Binder design against a Massilia DUF695 domain-containing protein

A strand glutamate marks this site on the DUF695 domain-containing protein from an unclassified Massilia: the 63-residue starting minibinder met it with phenylalanines and serines alike. All structures here were computed, and every outcome is a prediction rather than a measured affinity.

Target sequence: MQQVTKHLPVTCLEEAGESWYRGLDSNASEYLLARVNLAAERWAAHPLLDIRLNVATLFNQANPGGKPDEQENSEVEMIGQKIYAYLKDAGPVLHVATFTTGILKEWVFYLGNRQAVPAIHEKIQSEIRSHDVECAGQSDPAWKEFAAILSKCHIRKNVHS

Starting binder: MIRFRFLISYLRQQLRNSPDDPDPPDLAAEFERRLEEYEGDEGFFFYSSGNRFIEALIEILMR

Predicted structure:
Amino acid sequence: MQQVTKHLPVTCLEEAGESWYRGLDSNASEYLLARVNLAAERWAAHPLLDIRLNVATLFNQANPGGKPDEQENSEVEMIGQKIYAYLKDAGPVLHVATFTTGILKEWVFYLGNRQAVPAIHEKIQSEIRSHDVECAGQSDPAWKEFAAILSKCHIRKNVHS
Amino acid sequence: MIRFRFLISYLRQQLRNSPDDPDPPDLAAEFERRLEEYEGDEGFFFYSSGNRFIEALIEILMR
């Protein structure tokens, strides 16, 4: 199923298209908005994107069980853009998903330069002073996390082209 | 594997299982010790902004 014969060069990441799917997964306990980059699927299991990085921040005006504050959500979206820019400066990286609750926002990236992450985290702490930012990661060469995310998307968008 | 979007449900369950007067710093420290037990063995890594994220999340959920 995967692109088993050849992988695209990572220089193509700069011109890769994006195709963002939005799914709302609210229940009685939690609001959860998922944004998933469907164009990332063609990059799955790429050997130079073998590290999964989860990044998260808490909303200062947290709203457990509900929607995030609209103004703060916009501010945190801009923080995500800065984080992605820092990661792109350090090597190949792809932003594959974003999850938003009333309490936190989480970004999911796949990247190749694990060695740069400590310095990027320090840069985030020094330059992004309005919010605390957490980073957690793991080797995921098979892109198992993204496959799980996509599985939920395919169920929900059964009419998606 | 850390998926921050699921940490809310996990921490709510831990709070339900805690004594009547749980202490957020103690719960956060216990969670962080468990994360350290996995570090390095499975390619896992974690960088925190001063060890307050999990504690702050617990405090939000206790409100």
């Amino acid at each position: 199923m995967q692109q088993v014969t050849k992988h695209l060069p990572v220089t193509c990441l700069e011109e890769a298209g994006e195709s963002w799917y939005r799914g709302l997964d609210s229940n009685a306990s939690e609001y959860l908005l998922a944004r998933v980059n469907l164009a990332a699927e063609r990059w799955a299991a790429h050997p130079l994107l073998d590290i999964r990085l989860n990044v998260a921040t808490l909303f200062n005006q947290a709203n457990p069980g509900g929607k995030p504050d609209e103004q703060e959500n916009s501010e945190v979206e801009m923080i995500g853009q800065k984080i992605y820019a820092y990661l792109k400066d350090a090597g190949p990286v792809l932003h594959v998903a974003t999850f938003t609750t009333g309490i936190l926002k989480e970004w999911v990236f796949y990247l190749g330069n694990r060695q740069a992450v400590p310095a990027i985290h320090e840069k985030i702490q020094s330059e992004i002073r309005s919010h605390d930012v957490e980073c957690a990661g793991q080797s995921d060469p098979a892109w198992k996390e993204f496959a799980a995310i996509l599985s939920k998307c395919h169920i929900r968008k059964n009419v998606h082209s | 594997m850390i998926r921050f979007r699921f940490l809310i449900s996990y921490l709510r369950q831990q709070l339900r299982n805690s004594p009547d007067d749980p202490d957020p710093p103690d719960l956060a420290a216990e969670f962080e010790r468990r994360l350290e037990e996995y570090e390095g063995d499975e390619g896992f890594f974690f960088y925190s902004s001063g060890n307050r994220f999990i504690e702050a999340l617990i405090e939000i959920l206790m409100r």

That glutamate is the target's Glu134. The binder laid its first helix near the target's Glu106, paired a strand with Cys135 and Gly137, and rested its third helix on Leu58. Each round made changes in the template, the best design up to that point, and was judged against it. All changes were in the binder.

Round 1. When it came to phenylalanine 4 to isoleucine and phenylalanine 53 to lysine, predicted binding got far worse. No reliable pose emerged. Phe4, in the first helix, had covered the target's Asn54, Ala56, Glu106 and Ala136, while Phe53, in the third, lay on Ala56, Thr57 and Leu58. Either ring may have been missed.

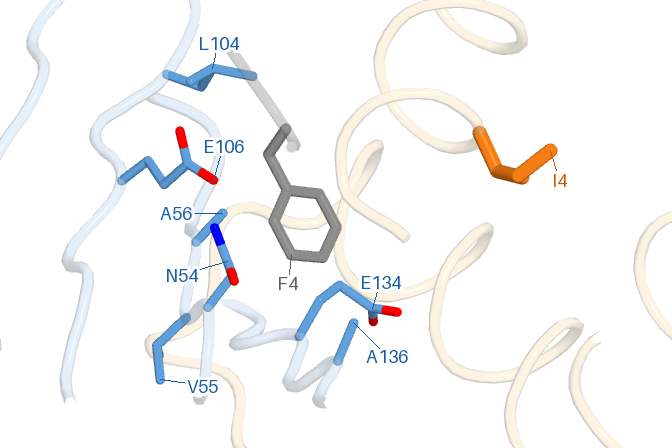
Phenylalanine 4 to isoleucine, laid onto the template's pose, with the old side chain gray, the new one orange and target residues including Ala56, Glu106 and Ala136 blue. In every panel, a dashed line is a polar contact in that particular model; some don't hold up in repeat predictions, and the text doesn't count them.

Round 2. The effect of phenylalanine 44 to tyrosine and phenylalanine 45 to serine on modelled binding was detrimental. Tyr44 gained packing on the target's Arg114. On the binder's strand, however, Ser45 gave up the ring's contacts with the target's Ile51, Leu53, Arg114 and Val117, and the backbone pairing with Gly137. Serine probably left that largely hydrophobic patch unfilled.

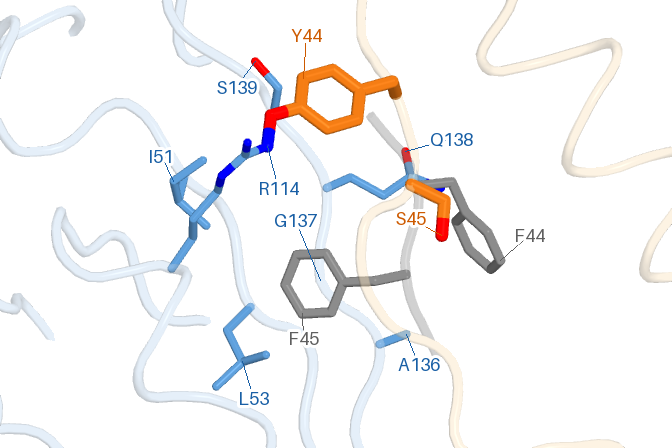
Phenylalanine 44 to tyrosine and phenylalanine 45 to serine, near the target's Ile51, Leu53, Arg114 and Gly137.

Round 3. For the variant with serine 48 to asparagine and phenylalanine 53 to methionine, predicted affinity declined sharply. The binder could not be placed with confidence. Ser48, in a loop, had hydrogen-bonded to the target's Glu134. Asparagine's extra length may have spoiled that geometry, or flexible methionine may have replaced the flat ring poorly.

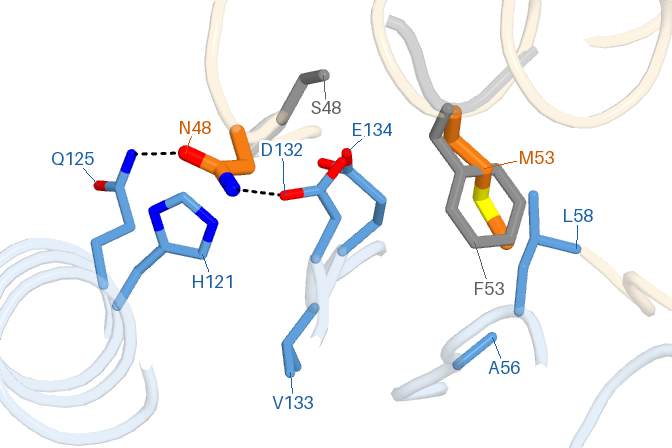
Serine 48 to asparagine and phenylalanine 53 to methionine, with the target's Ala56, Leu58 and Glu134.

Round 4. With phenylalanine 53 to histidine and isoleucine 60 to methionine, computed binding got much worse. The pose was again uncertain. Histidine offered a smaller, more polar ring to the target's Leu58, while methionine replaced a branched third-helix side chain that had fitted against the target's Ala62, Pro64 and Ile103. Either could have loosened this helix's packing.

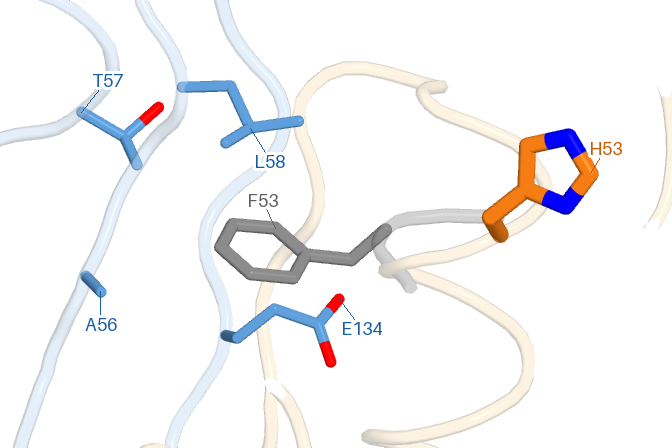
Phenylalanine 53 to histidine, laid onto the template's pose, beside the target's Ala56, Thr57, Leu58 and Glu134.

Round 5. The predicted effect of arginine 12 to methionine and tyrosine 47 to alanine was strongly detrimental. No dependable complex was modelled. Arg12, in the first helix, had formed a salt bridge with the target's Glu30, and the strand residue Tyr47 had lain against the target's helical Val117, Pro118 and His121. The pair removed both a charge and a broad packing surface.

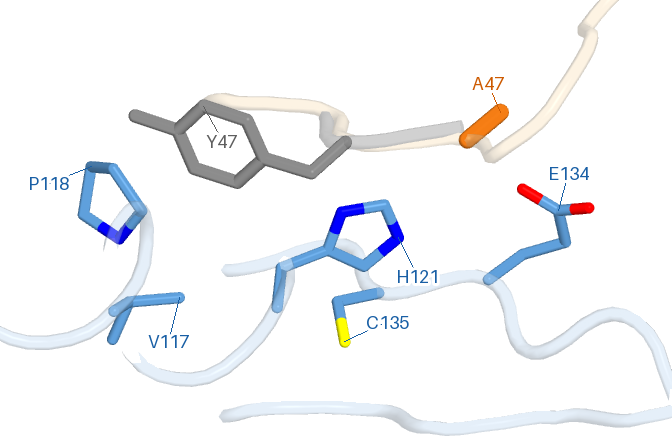
Tyrosine 47 to alanine, with the target's Val117, Pro118 and His121.

Round 6. For arginine 5 to lysine together with isoleucine 60 to valine, expected affinity fell steeply. There was no trustworthy pose to inspect. Arg5 had touched the target's Phe99 and formed salt bridges with Glu106 and Glu145. Lysine kept the charge and valine was only slightly shorter than isoleucine, so the old contacts did not readily explain so large a loss.

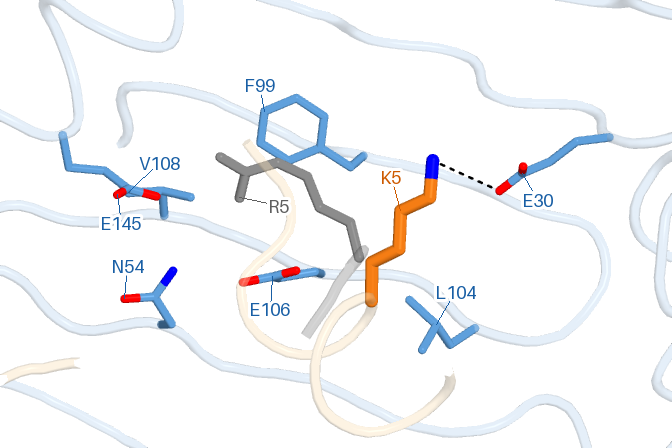
Arginine 5 to lysine, near the target's Phe99, Glu106 and Glu145.

Round 7. When it came to phenylalanine 53 to tryptophan and alanine 56 to lysine, predicted binding got better. Trp53 kept the target's Leu58 and Glu134, left Ala56 and Thr57, and reached Asp132. Where the binder's alanine had only grazed Leu58, Lys56 packed against it and the target's Asn60. The larger side chains plausibly extended the third helix's footprint, though their shares could not be separated. Both entered the template.

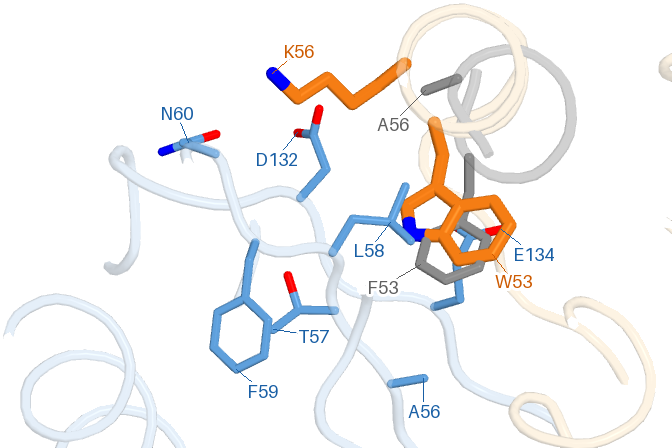
Phenylalanine 53 to tryptophan and alanine 56 to lysine, with the target's Leu58, Asn60, Asp132 and Glu134.

Round 8. The effect of arginine 12 to tryptophan and glutamate 42 to serine on computed binding was severely detrimental. Trp12 still touched the target's Pro64 but could not form the salt bridge with Glu30. Ser42, in the loop before the binder's strand, lost a backbone hydrogen bond to the target's Ser139. Both losses may have mattered.

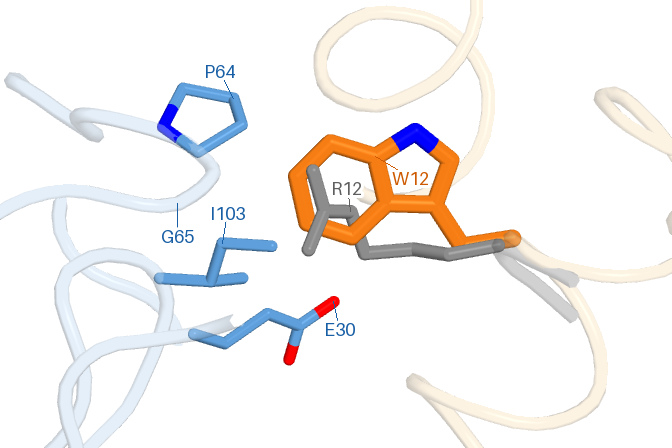
Arginine 12 to tryptophan, beside the target's Glu30 and Pro64.

Round 9. For the variant with arginine 5 to valine and serine 18 to alanine, predicted affinity improved. Val5 surrendered the salt bridges but kept the target's Phe99 and the backbone hydrogen bond to Glu106, and added Leu104. Position 18 made no lasting target contact in either form. Valine was therefore the likelier contributor, suggesting that compact hydrophobic packing suited this spot better than a long, charged side chain. Both changes were carried forward.

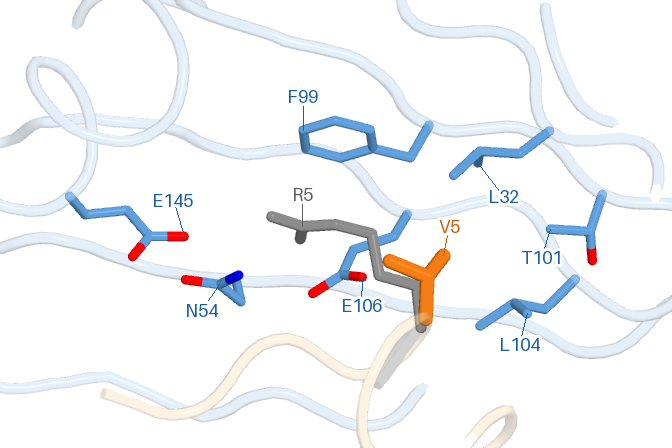
Arginine 5 to valine, with the target's Phe99, Leu104, Glu106 and Glu145.

Round 10. With arginine 3 to leucine and phenylalanine 4 to isoleucine, modelled binding got far worse. Leu3, just before the first helix, still packed on the target's Phe99 and Ile149 but lost the salt bridge to Glu145. Ile4 retained the target's Ala56 and Glu106 while losing Asn54, Glu134 and Ala136. As in round 1, isoleucine may have been too small for the ring's place.

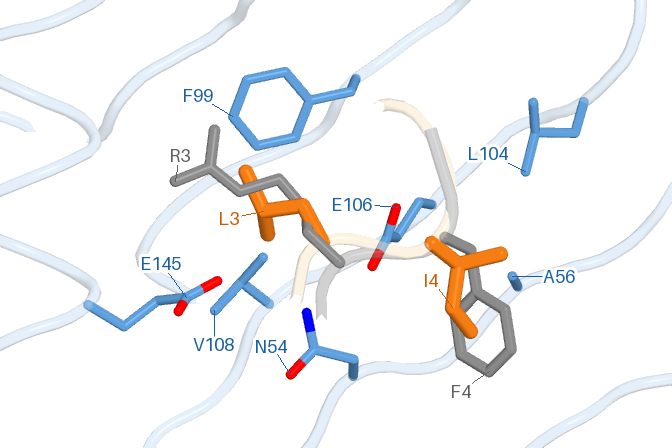
Arginine 3 to leucine and phenylalanine 4 to isoleucine, with the target's Asn54, Phe99, Glu106 and Glu145.

Round 11. The predicted effect of arginine 12 to tryptophan and phenylalanine 46 to serine was highly detrimental. Trp12 packed on the target's Glu30, Pro64 and Gly65, but the salt bridges from binder positions 12 and 16 to Glu30 both disappeared. On the strand, Ser46 kept the target's Ala136 and lost Glu134. The new packing apparently did not cover these losses.

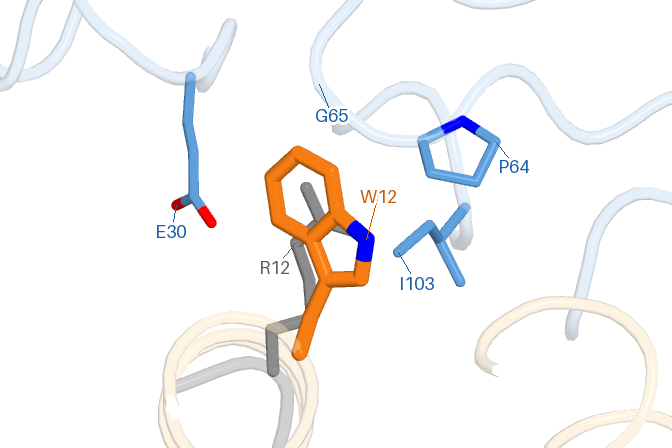
Arginine 12 to tryptophan, near the target's Glu30, Pro64 and Gly65.

Round 12. For arginine 3 to leucine paired with glutamate 42 to serine, expected affinity declined. Leu3 lost the salt bridge to the target's Glu145 and this time only brushed Asn54 and Glu106, while Ser42 let go of the target's Ser139. The binder's Ile2 also lost its backbone bond to the target's Arg52, as it had in round 10, suggesting that Arg3 helped seat the N-terminus.

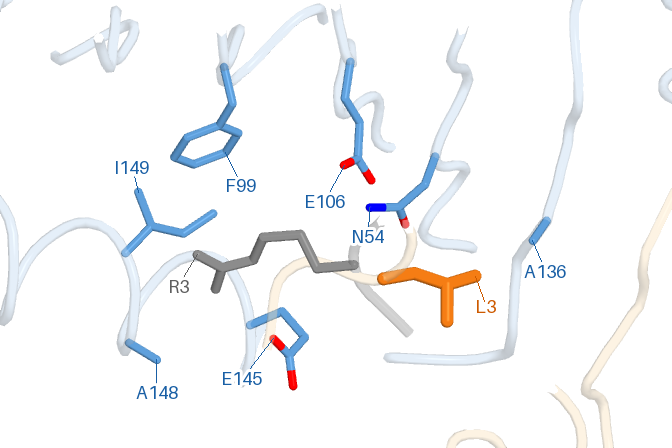
Arginine 3 to leucine, with the target's Asn54, Phe99, Glu106 and Glu145.

Round 13. When it came to phenylalanine 6 to glutamate and phenylalanine 45 to tyrosine, predicted binding got worse. Glu6, in the first helix, turned a glancing contact with the target's Lys152 into a salt bridge. Tyr45 hydrogen-bonded to the target's Glu134 but left Ile51, Leu53 and Val117 and lost the pairing with Gly137. Its hydroxyl may have been unwelcome in the hydrophobic patch.

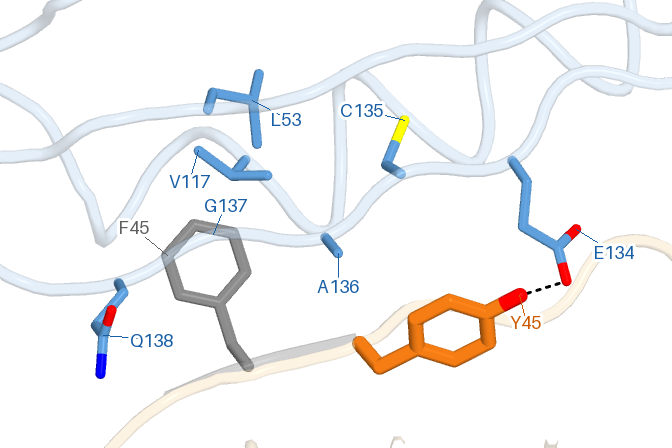
Phenylalanine 45 to tyrosine, with the target's Leu53, Val117, Glu134 and Gly137.

Round 14. The effect of methionine 1 to tyrosine and arginine 12 to tryptophan on modelled binding was detrimental. Tyr1 kept most of the terminal methionine's contacts, trading the target's Asp140 for Gln138. With Trp12, the salt bridges to the target's Glu30 vanished again, making them the more likely cause, although tryptophan was never tested alone.

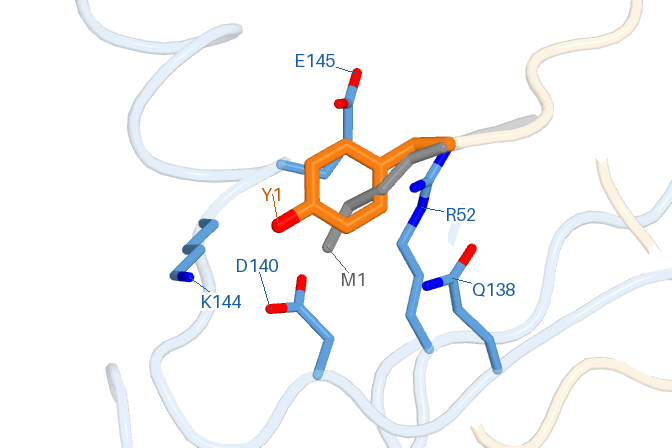
Methionine 1 to tyrosine, among the target's Arg52, Gln138, Asp140, Lys144 and Glu145.

Round 15. For the variant with isoleucine 2 to valine and phenylalanine 45 to glutamate, computed affinity dropped greatly. Val2 lost backbone hydrogen bonds to the target's Arg52 and Asn54. Glu45 scarcely reached the target, and the binder's Phe44 moved onto the target's Ile51, Arg114 and Val117 instead. The patch seemed to prefer a nonpolar ring to a carboxylate.

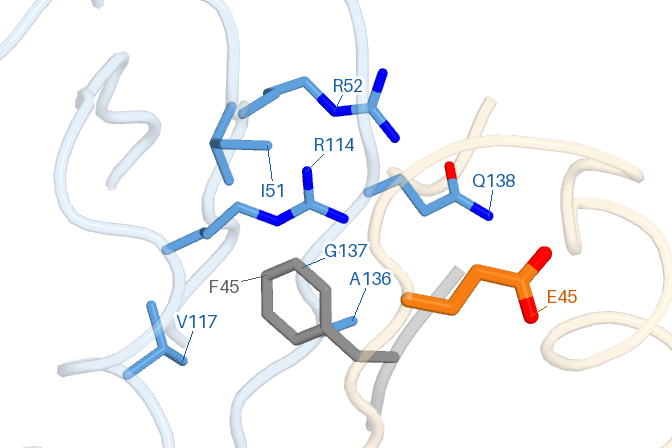
Phenylalanine 45 to glutamate, near the target's Ile51, Arg114, Val117 and Gly137.

Round 16. With serine 48 to arginine and serine 49 to aspartate, predicted binding got much worse. Both loop serines had hydrogen-bonded to the target's Glu134, Ser49 through its backbone. Arg48 formed no salt bridge there and merely grazed the target's His121, while Asp49 held no contact. Arginine was perhaps too bulky, and aspartate may have been repelled by the target's Asp132 and Glu134.

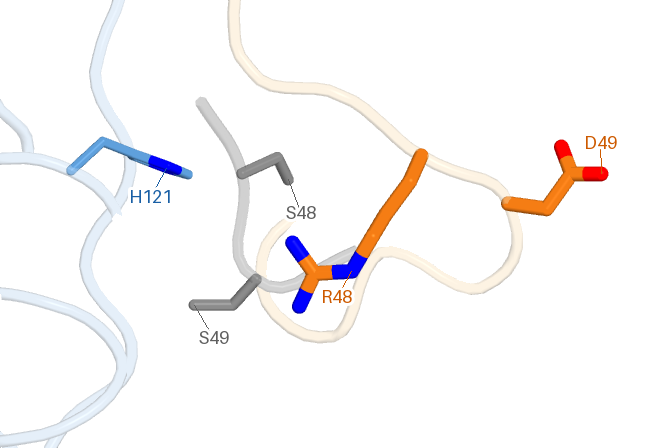
Serine 48 to arginine and serine 49 to aspartate near the target's His121, with the old binder laid onto the new pose.

Round 17. The predicted effect of arginine 16 to tyrosine and leucine 61 to phenylalanine was detrimental. Tyr16, in the first helix, lost the salt bridge to the target's Glu30 and found no replacement. Phe61, in the third, skimmed the target's Ile103 just as leucine had. The missing charge was the more evident explanation.

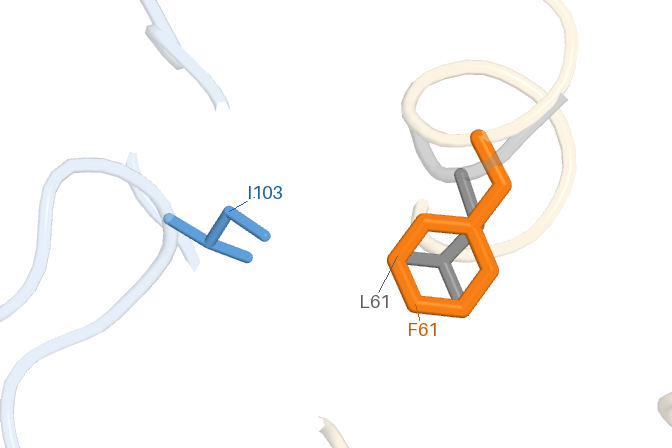
Leucine 61 to phenylalanine, beside the target's Ile103.

The best design was the template from round 9, carrying Val5, Ala18, Trp53 and Lys56. It was predicted to bind far better than the start, with a confidently modelled interface.

Final binder: MIRFVFLISYLRQQLRNAPDDPDPPDLAAEFERRLEEYEGDEGFFFYSSGNRWIEKLIEILMR

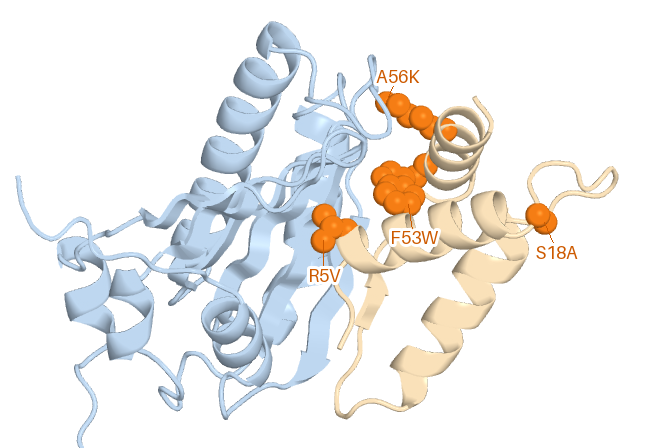
The whole final complex, with the target pale blue, the binder pale orange and side chains that differ from the start as orange spheres.

Because changes came in pairs, the preferences at single positions remain inferences. The predictions favored aromatic rings at the core of the interface: binder Phe4 over the target's Ala56 and Ala136, Phe45 on Ile51, Leu53 and Val117, and Tyr47 against Pro118 and His121, with the binder's strand paired to the target's Cys135 and Gly137. Around the target's Leu58 they favored binder Trp53 with Lys56, keeping Ile60. Near the target's Phe99 and Leu104, they favored a compact hydrophobic residue at binder position 5.

At the edges, the predictions favored arginine at binder position 3 for the target's Glu145, and at 12 and 16 for Glu30. The target's Glu134 appeared best served by the small serines at binder positions 48 and 49. The changes to avoid, on this evidence, were smaller or more polar replacements for the core rings, uncharged substitutes for those arginines, and bulk or charge in the serine loop.